# Side-chain replacements in a minibinder against lumazine-binding protein

Target, a bacterial lumazine-binding protein: MTNDTLDIQRIRQTVQLYFDGMYRSDVEKLKKAFHPSAALMGYFSGNLTRLPLEKWLEMVAARPSPAKNGEEYNMSLVSMDLTETVAVVKVRDYYLGLWFTDYLSLLKIEDTWRIVNKIFHHEPKVKAL

Starting binder, 63 residues: MSLEEEFEELKKELKRKGNSYGVFWAYMTGYYIEQARERKDDKEVEEYYRKGIEKLKKILKEQ

Here is the predicted structure of the unmutated complex.
């Protein structure tokens, strides 16, 4: 297995932890996916928002998971750009009634890949329920 | 004032002040309220409103 192949697999594993952590409100999986100092940043309802990981995990933990609430799973990796110890992954995810496009910045730390920042865009809420 | 009216007033205030954390929290609360209404679970709707109002007030106070 080549070095790039192993790194790609490990990045995909980290992204899957991120997806599963969101869909099932699994805080431990999210903590494994992210670096502790990570933050989420983007425009939410027109306001520039910066949400430290700790604050976001509090929100995740405060309510039933999307899975328990009957939401369909709809999360996928769109593209990956990898250079040595740095990567950017574009993903698309449906989360709590909104379609998000995320750009995840990752670093290789020892033998794992950790998300160090997320920037996001959300589409307007879909009205067709 | 009803729970719904109180919640909506807090949302407007958070938006007016540019409190993006509070706006995001309010959205999440509203989403779960919608889901609870679709299930016709009036007790759950009331609980989400009460918890949401308490949290939004705290966020506003800490701003």
């Amino acid at each position: 297995m080549t070095n790039d192949t192993l790194d790609i697999q490990r990045i995909r594993q980290t992204v899957q932890l991120y997806f599963d952590g969101m869909y099932r409100s699994d805080v431990e999986k999210l903590k494994k996916a992210f670096h502790p100092s990570a933050a989420l940043m983007g425009y939410f309802s027109g306001n520039l928002t910066r949400l430290p990981l700790e604050k976001w995990l509090e929100m995740v933990a405060a309510r039933p998971s999307p899975a328990k609430n009957g939401e369909e799973y709809n999360m996928s990796l769109v593209s990956m750009d990898l250079t040595e110890t740095v990567a950017v992954v574009k993903v698309r995810d449906y989360y709590l009634g909104l379609w998000f496009t995320d750009y995840l910045s990752l670093l290789k730390i020892e033998d794992t890949w950790r998300i160090v920042n997320k920037i996001f865009h959300h589409e307007p809420k879909v009205k067709a329920l | 004032m009803s729970l719904e009216e109180e919640f909506e007033e807090l949302k407007k205030e958070l938006k007016r002040k540019g409190n993006s954390y509070g706006v995001f929290w309010a959205y999440m609360t509203g989403y779960y309220i919608e889901q609870a209404r679709e299930r016709k679970d009036d007790k759950e709707v009331e609980e989400y409103y009460r918890k949401g109002i308490e949290k939004l007030k705290k966020i506003l106070k800490e701003q």

The site combines a hydrophobic patch around target F44, L51 and M59, a segment carrying L96 and L98, and a largely polar rim of R63, P64, N69 and E71. The binder lays helix 2 across it, presenting Y21, F24, W25, Y27, Y31 and Y32.

Every structure and binding outcome here comes from a prediction, and none from measurement. Each trial modifies the best design so far, called the reference, and is judged against it.

## Trial 1: S20K

S20K makes binding much less likely, by the model. Binder S20 rests against target T49, on a strand, and the lysine variant cannot be placed reliably. A long, charged side chain may not fit so close to the sheet.

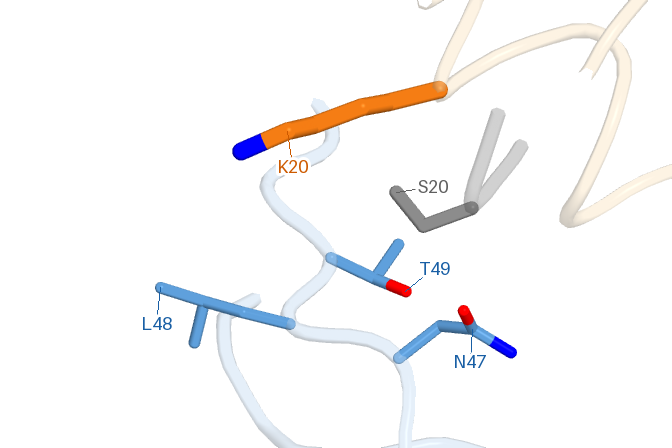
S20K beside target N47, L48 and T49, with the old side chain gray, the new one orange and target residues blue. In every panel, a dashed line is a polar contact in that particular model; only those that persist from model to model count as bonds in the text.

## Trial 2: Y31F/Y32M/Y48E

The model rates Y31F/Y32M/Y48E less likely to bind. Binder F31 still meets target L96 and G97 but lacks the hydroxyl that bonded to E71. Binder M32 keeps target R63 and P64 while losing N69, L96 and the hydrogen bond to the P64 backbone. Binder Q35 and R39 also leave target N69, while position 48 has little contact to lose. Weaker attachment to the rim is a plausible cause, though no replacement is isolated.

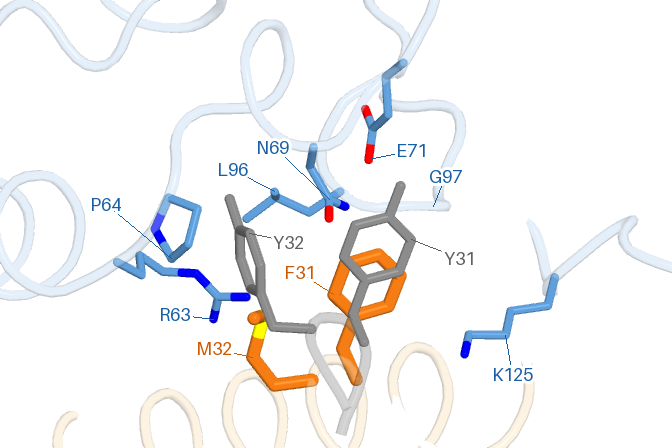
Y31F and Y32M among target R63, P64, N69, E71 and L96.

## Trial 3: F24Y/Y32L

With F24Y/Y32L, predicted binding becomes far less likely, and no dependable pose emerges. Binder F24 sits on target F44, L51 and M59, where an added hydroxyl might be buried without a partner. Leucine at binder 32 cannot make tyrosine's hydrogen bond to target P64. Either replacement could be responsible.

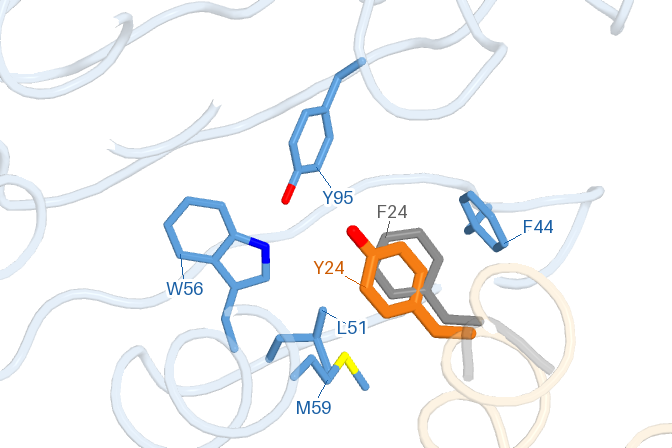
F24Y with target F44, L51, W56 and M59.

## Trial 4: Y27N

Y27N sharply lowers the modelled chance of binding. Binder Y27 spans target F44 and L98 and hydrogen-bonds to the L96 backbone. The variant's placement is uncertain; asparagine is probably too short to bridge these surfaces.

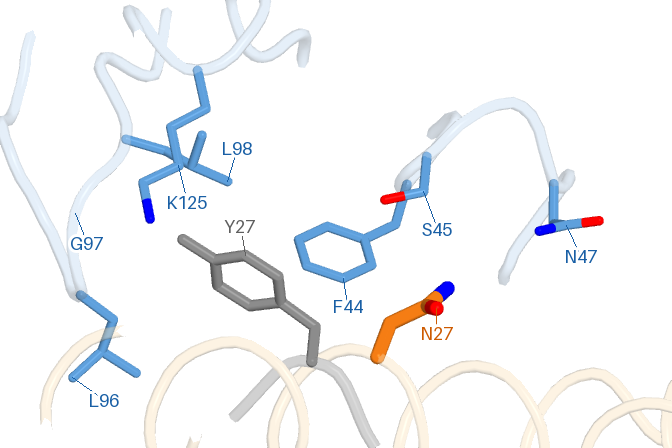
Y27N near target F44, L96 and L98.

## Trial 5: Y21E/V23T/Q35R

Y21E/V23T/Q35R is much less likely to bind, according to the model, which settles on no trustworthy arrangement. Binder Y21 covers target L51, K55 and M59 and hydrogen-bonds to E58, so glutamate would remove a ring and bring like charges together. That is only one candidate, since binder V23 beside target F44 and binder Q35 against target N69 change too.

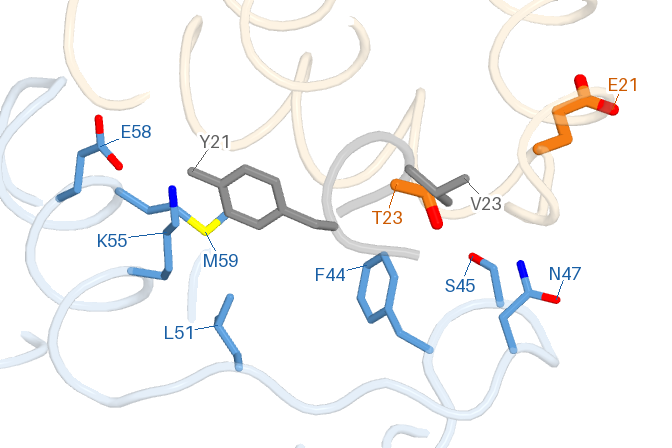
Y21E and V23T, laid onto the earlier design's pose, near target F44, L51, K55, E58 and M59.

## Trial 6: V23D

V23D alone brings a large drop in the predicted likelihood of binding. Binder V23 only grazes target F44 and N47, yet the variant has no reliable pose. Such light contacts do not explain the loss, though stripping water from a carboxylate beside a hydrophobic patch might.

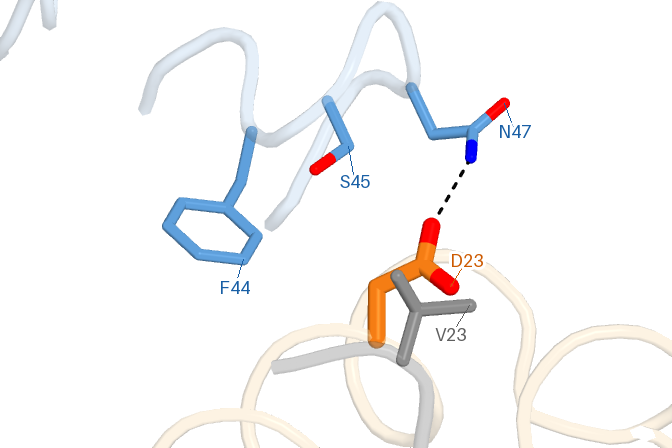
V23D next to target F44, S45 and N47.

## Trial 7: Y32N

Binding is less likely with Y32N, by the model. Binder Y32 lies against target R63, P64, N69 and L96, whereas asparagine merely brushes the first three and loses the P64 backbone bond. Polarity apparently cannot substitute for the ring's reach.

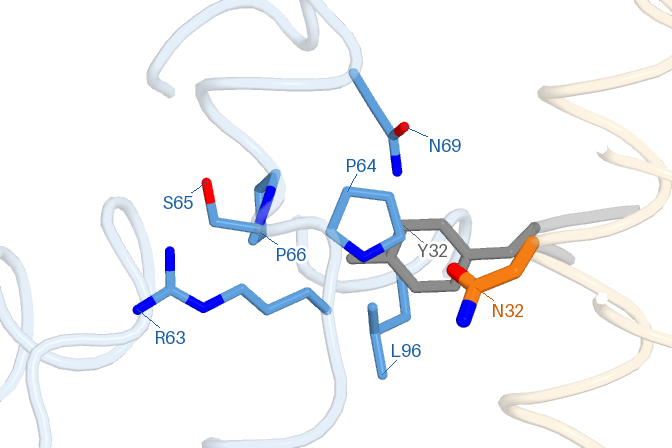
Y32N with target R63, P64, N69 and L96.

## Trial 8: Y21N

Y21N leaves the design less likely to bind in the prediction. The binder adopts a different pose: its residue 21 leaves target L51, K55, E58 and M59 to hydrogen-bond with R63 and touch L96. This suggests that the ring helps position helix 2. The starting design remains the reference.

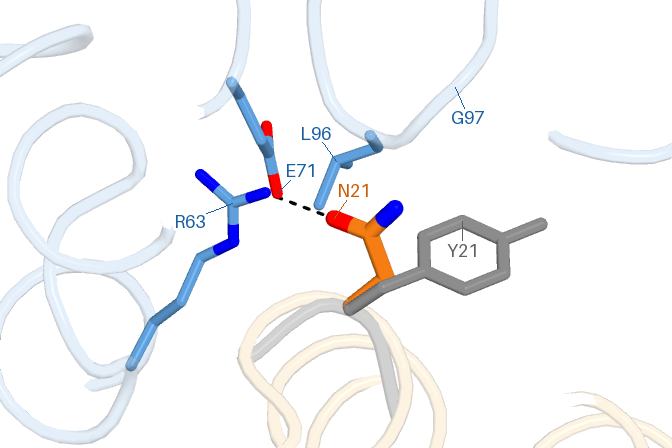
Y21N, with the old binder laid onto the new pose, near target R63, E71 and L96.

## Trial 9: Y31R

The model finds Y31R more likely to bind, and it becomes the reference. Binder R31 gives up tyrosine's bond to target E71, lies along L96 and L98, and hydrogen-bonds to the L96 backbone. Binder Y27 releases that backbone and target L98, gaining S45 and N47, while binder W25 gains target R63. Arginine's long stem and hydrogen-donating tip seem to suit this segment, despite the like charge of target K125 nearby.

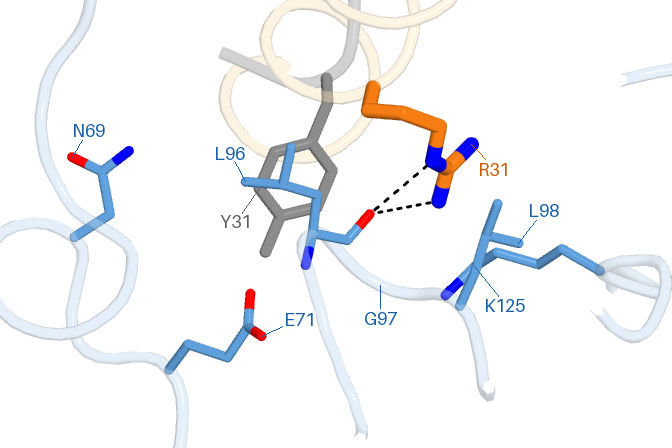
Y31R among target E71, L96, L98 and K125.

## Trial 10: K15R/Q35N

K15R/Q35N makes predicted binding much less likely. In the reference, binder Q35 now hydrogen-bonds to target E71 and touches L96; the shorter asparagine meets only N69. Binder residue 15 loses a faint contact with target N47, and binder F24 loses target T49 and F120. New hydrogen bonds from binder S20 and Y27 evidently do not compensate, and the two replacements' effects cannot be separated.

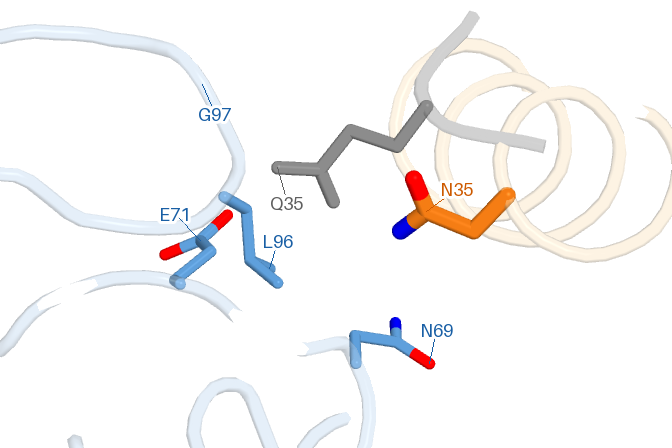
Q35N beside target N69, E71 and L96.

## Trial 11: Y21S/E34D/Q35L

For Y21S/E34D/Q35L, the computed chance of binding falls steeply, and the pose is unresolved. Serine removes the ring lying on target L51, K55 and M59, aspartate shortens the side chain touching K125, and leucine cannot hydrogen-bond to E71. Losing the ring fits the Y21N result, but all three may contribute.

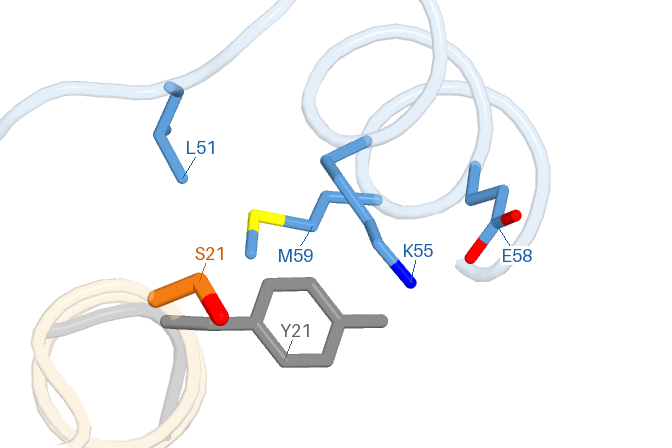
Y21S with target L51, K55, E58 and M59.

## Trial 12: R31I

By the model, R31I is far less likely to bind. No convincing complex forms. Isoleucine is hydrophobic like target L96 and L98, but lacks the reach and hydrogen-bonding tip of arginine or tyrosine, which may be what this position needs.

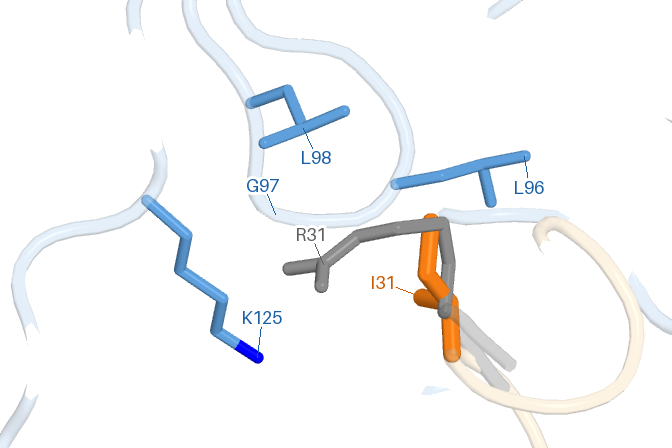
R31I near target L96, G97, L98 and K125.

## Trial 13: E8L/G18D/Y21F

E8L/G18D/Y21F raises the predicted likelihood of binding, and all three replacements carry forward. Binder F21 lies on target L51, K55 and E58 without tyrosine's hydrogen bond, so the hydroxyl appears dispensable. Binder L8 and D18 make glancing new contacts, the first with target L129 and the second with N47 and L48. Binder F24 gains target W56 but loses T49 and F120. The gain cannot be assigned to one replacement.

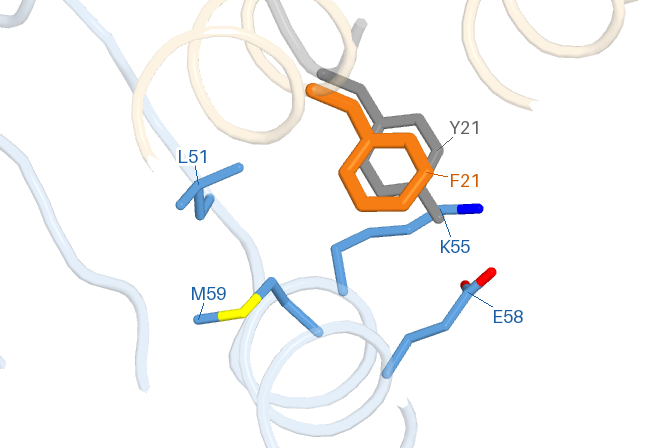
Y21F against target L51, K55, E58 and M59.

## Trial 14: L8V/F24W

L8V/F24W is more likely to bind, by the model, and takes over as the reference. Binder W24 keeps phenylalanine's contacts with target F44, L51, W56 and M59 and adds L40, T49 and F120. Binder K15 and D18 gain hydrogen bonds to target N47, while binder V8 still only skims L129. Fuller coverage of the hydrophobic patch by the indole is the likeliest explanation, although F24W is not tested alone.

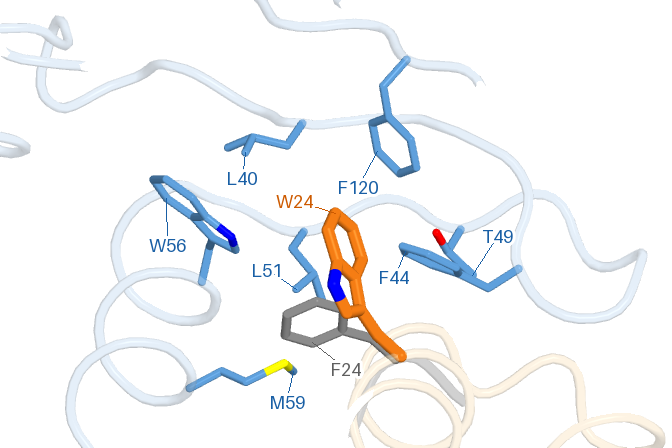
F24W among target L40, F44, T49, L51, W56, M59 and F120.

## Trial 15: F7L/S20N/E34F

The prediction makes F7L/S20N/E34F much less likely to bind. Binder S20 fits against target T49 and R50 and bonds to the R50 backbone, whereas asparagine hardly engages that strand. Binder residue 7 loses target L129, residue 34 loses a light touch on V126, and binder K11 and K15 release target S45. Together with S20K, this suggests limited room at position 20, without isolating it here.

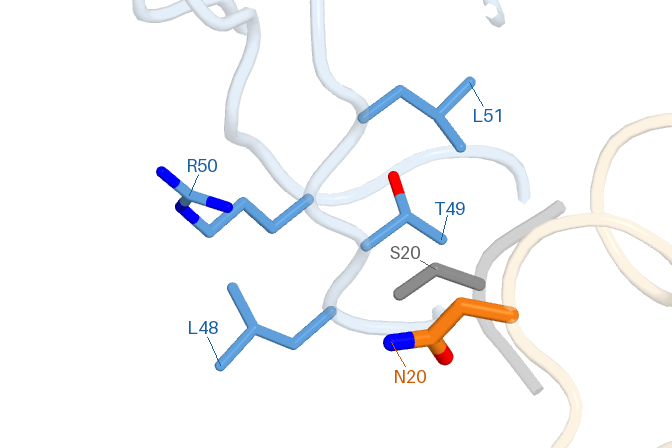
S20N along target L48, T49, R50 and L51.

## Trial 16: Y32F/E34D/K55M

Modelled binding is far less likely with Y32F/E34D/K55M. Binder F32 retains the ring contacts but loses the bond to the target P64 backbone, and binder M55 forfeits lysine's salt bridge with target E58. Helix 1 again releases target S45. Binder D34 gains a salt bridge with target K125, but the polar losses together appear to outweigh it.

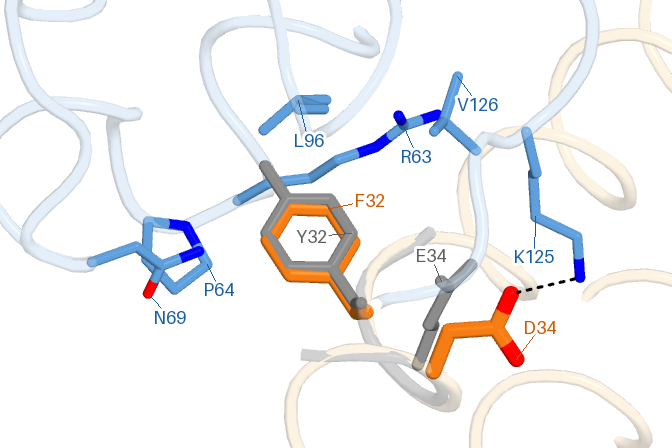
Y32F and E34D with target R63, P64, L96 and K125.

## Trial 17: V23L/W24R

V23L/W24R lowers the model's likelihood of binding, so the reference stands. Binder R24 keeps much of the patch and hydrogen-bonds to target T49, but loses L40 and W56. Binder L23 holds target T49 while losing F44 and N47, and the S45 contacts disappear here too. Arginine's stem may partly mimic the indole, though either replacement could cause the decline.

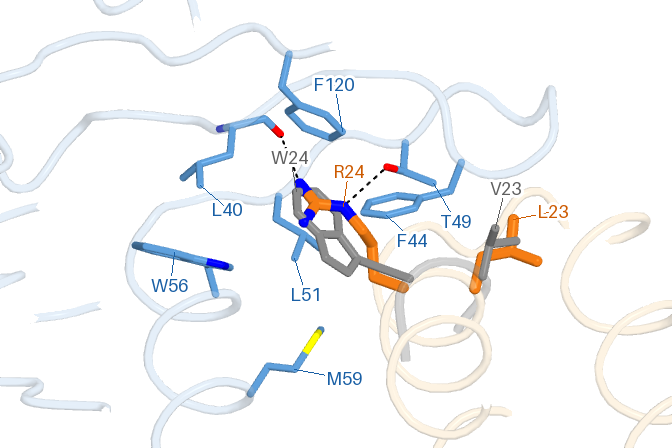
V23L and W24R near target L40, F44, T49, W56 and F120.

## The resulting design

The best design comes from trial 14. It carries E8V/G18D/Y21F/F24W/Y31R, has a confidently predicted interface, and is far more likely to bind than the start, by the model.

Final binder: MSLEEEFVELKKELKRKDNSFGVWWAYMTGRYIEQARERKDDKEVEEYYRKGIEKLKKILKEQ

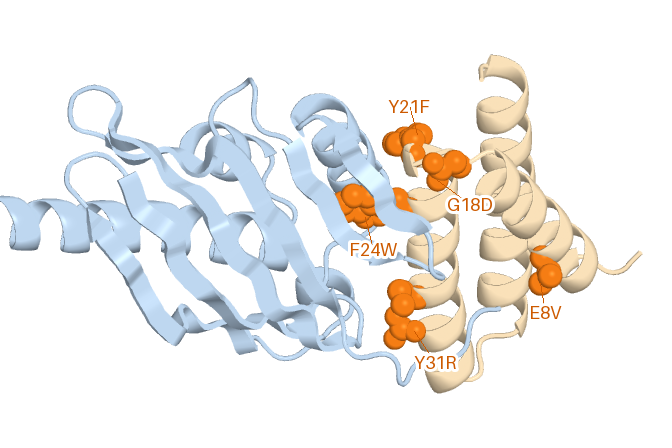
The whole final complex, with the target pale blue, the binder pale orange and side chains that differ from the start as orange spheres.

## What the target wants from a binder

The predictions favor a helix with an aromatic centre: tryptophan at binder 24 on the hydrophobic patch, phenylalanine or tyrosine at 21 over target L51, and tyrosine at 27 against target F44. Toward the rim they favor long hydrogen-bonding side chains, with binder R31 reaching the target L96 backbone, Y32 the P64 backbone, and Q35 target N69 and E71. Support for binder Q35, for the salt bridge from binder K55 to target E58, and for helix 1 contacts with target S45 comes only from combined replacements.

Beside the target's strands, the model prefers a small serine at binder 20 and a compact, nonpolar valine at 23. It disfavors bulk at 20, negative charge at 23, and short replacements at 21, 27, 31 and 32.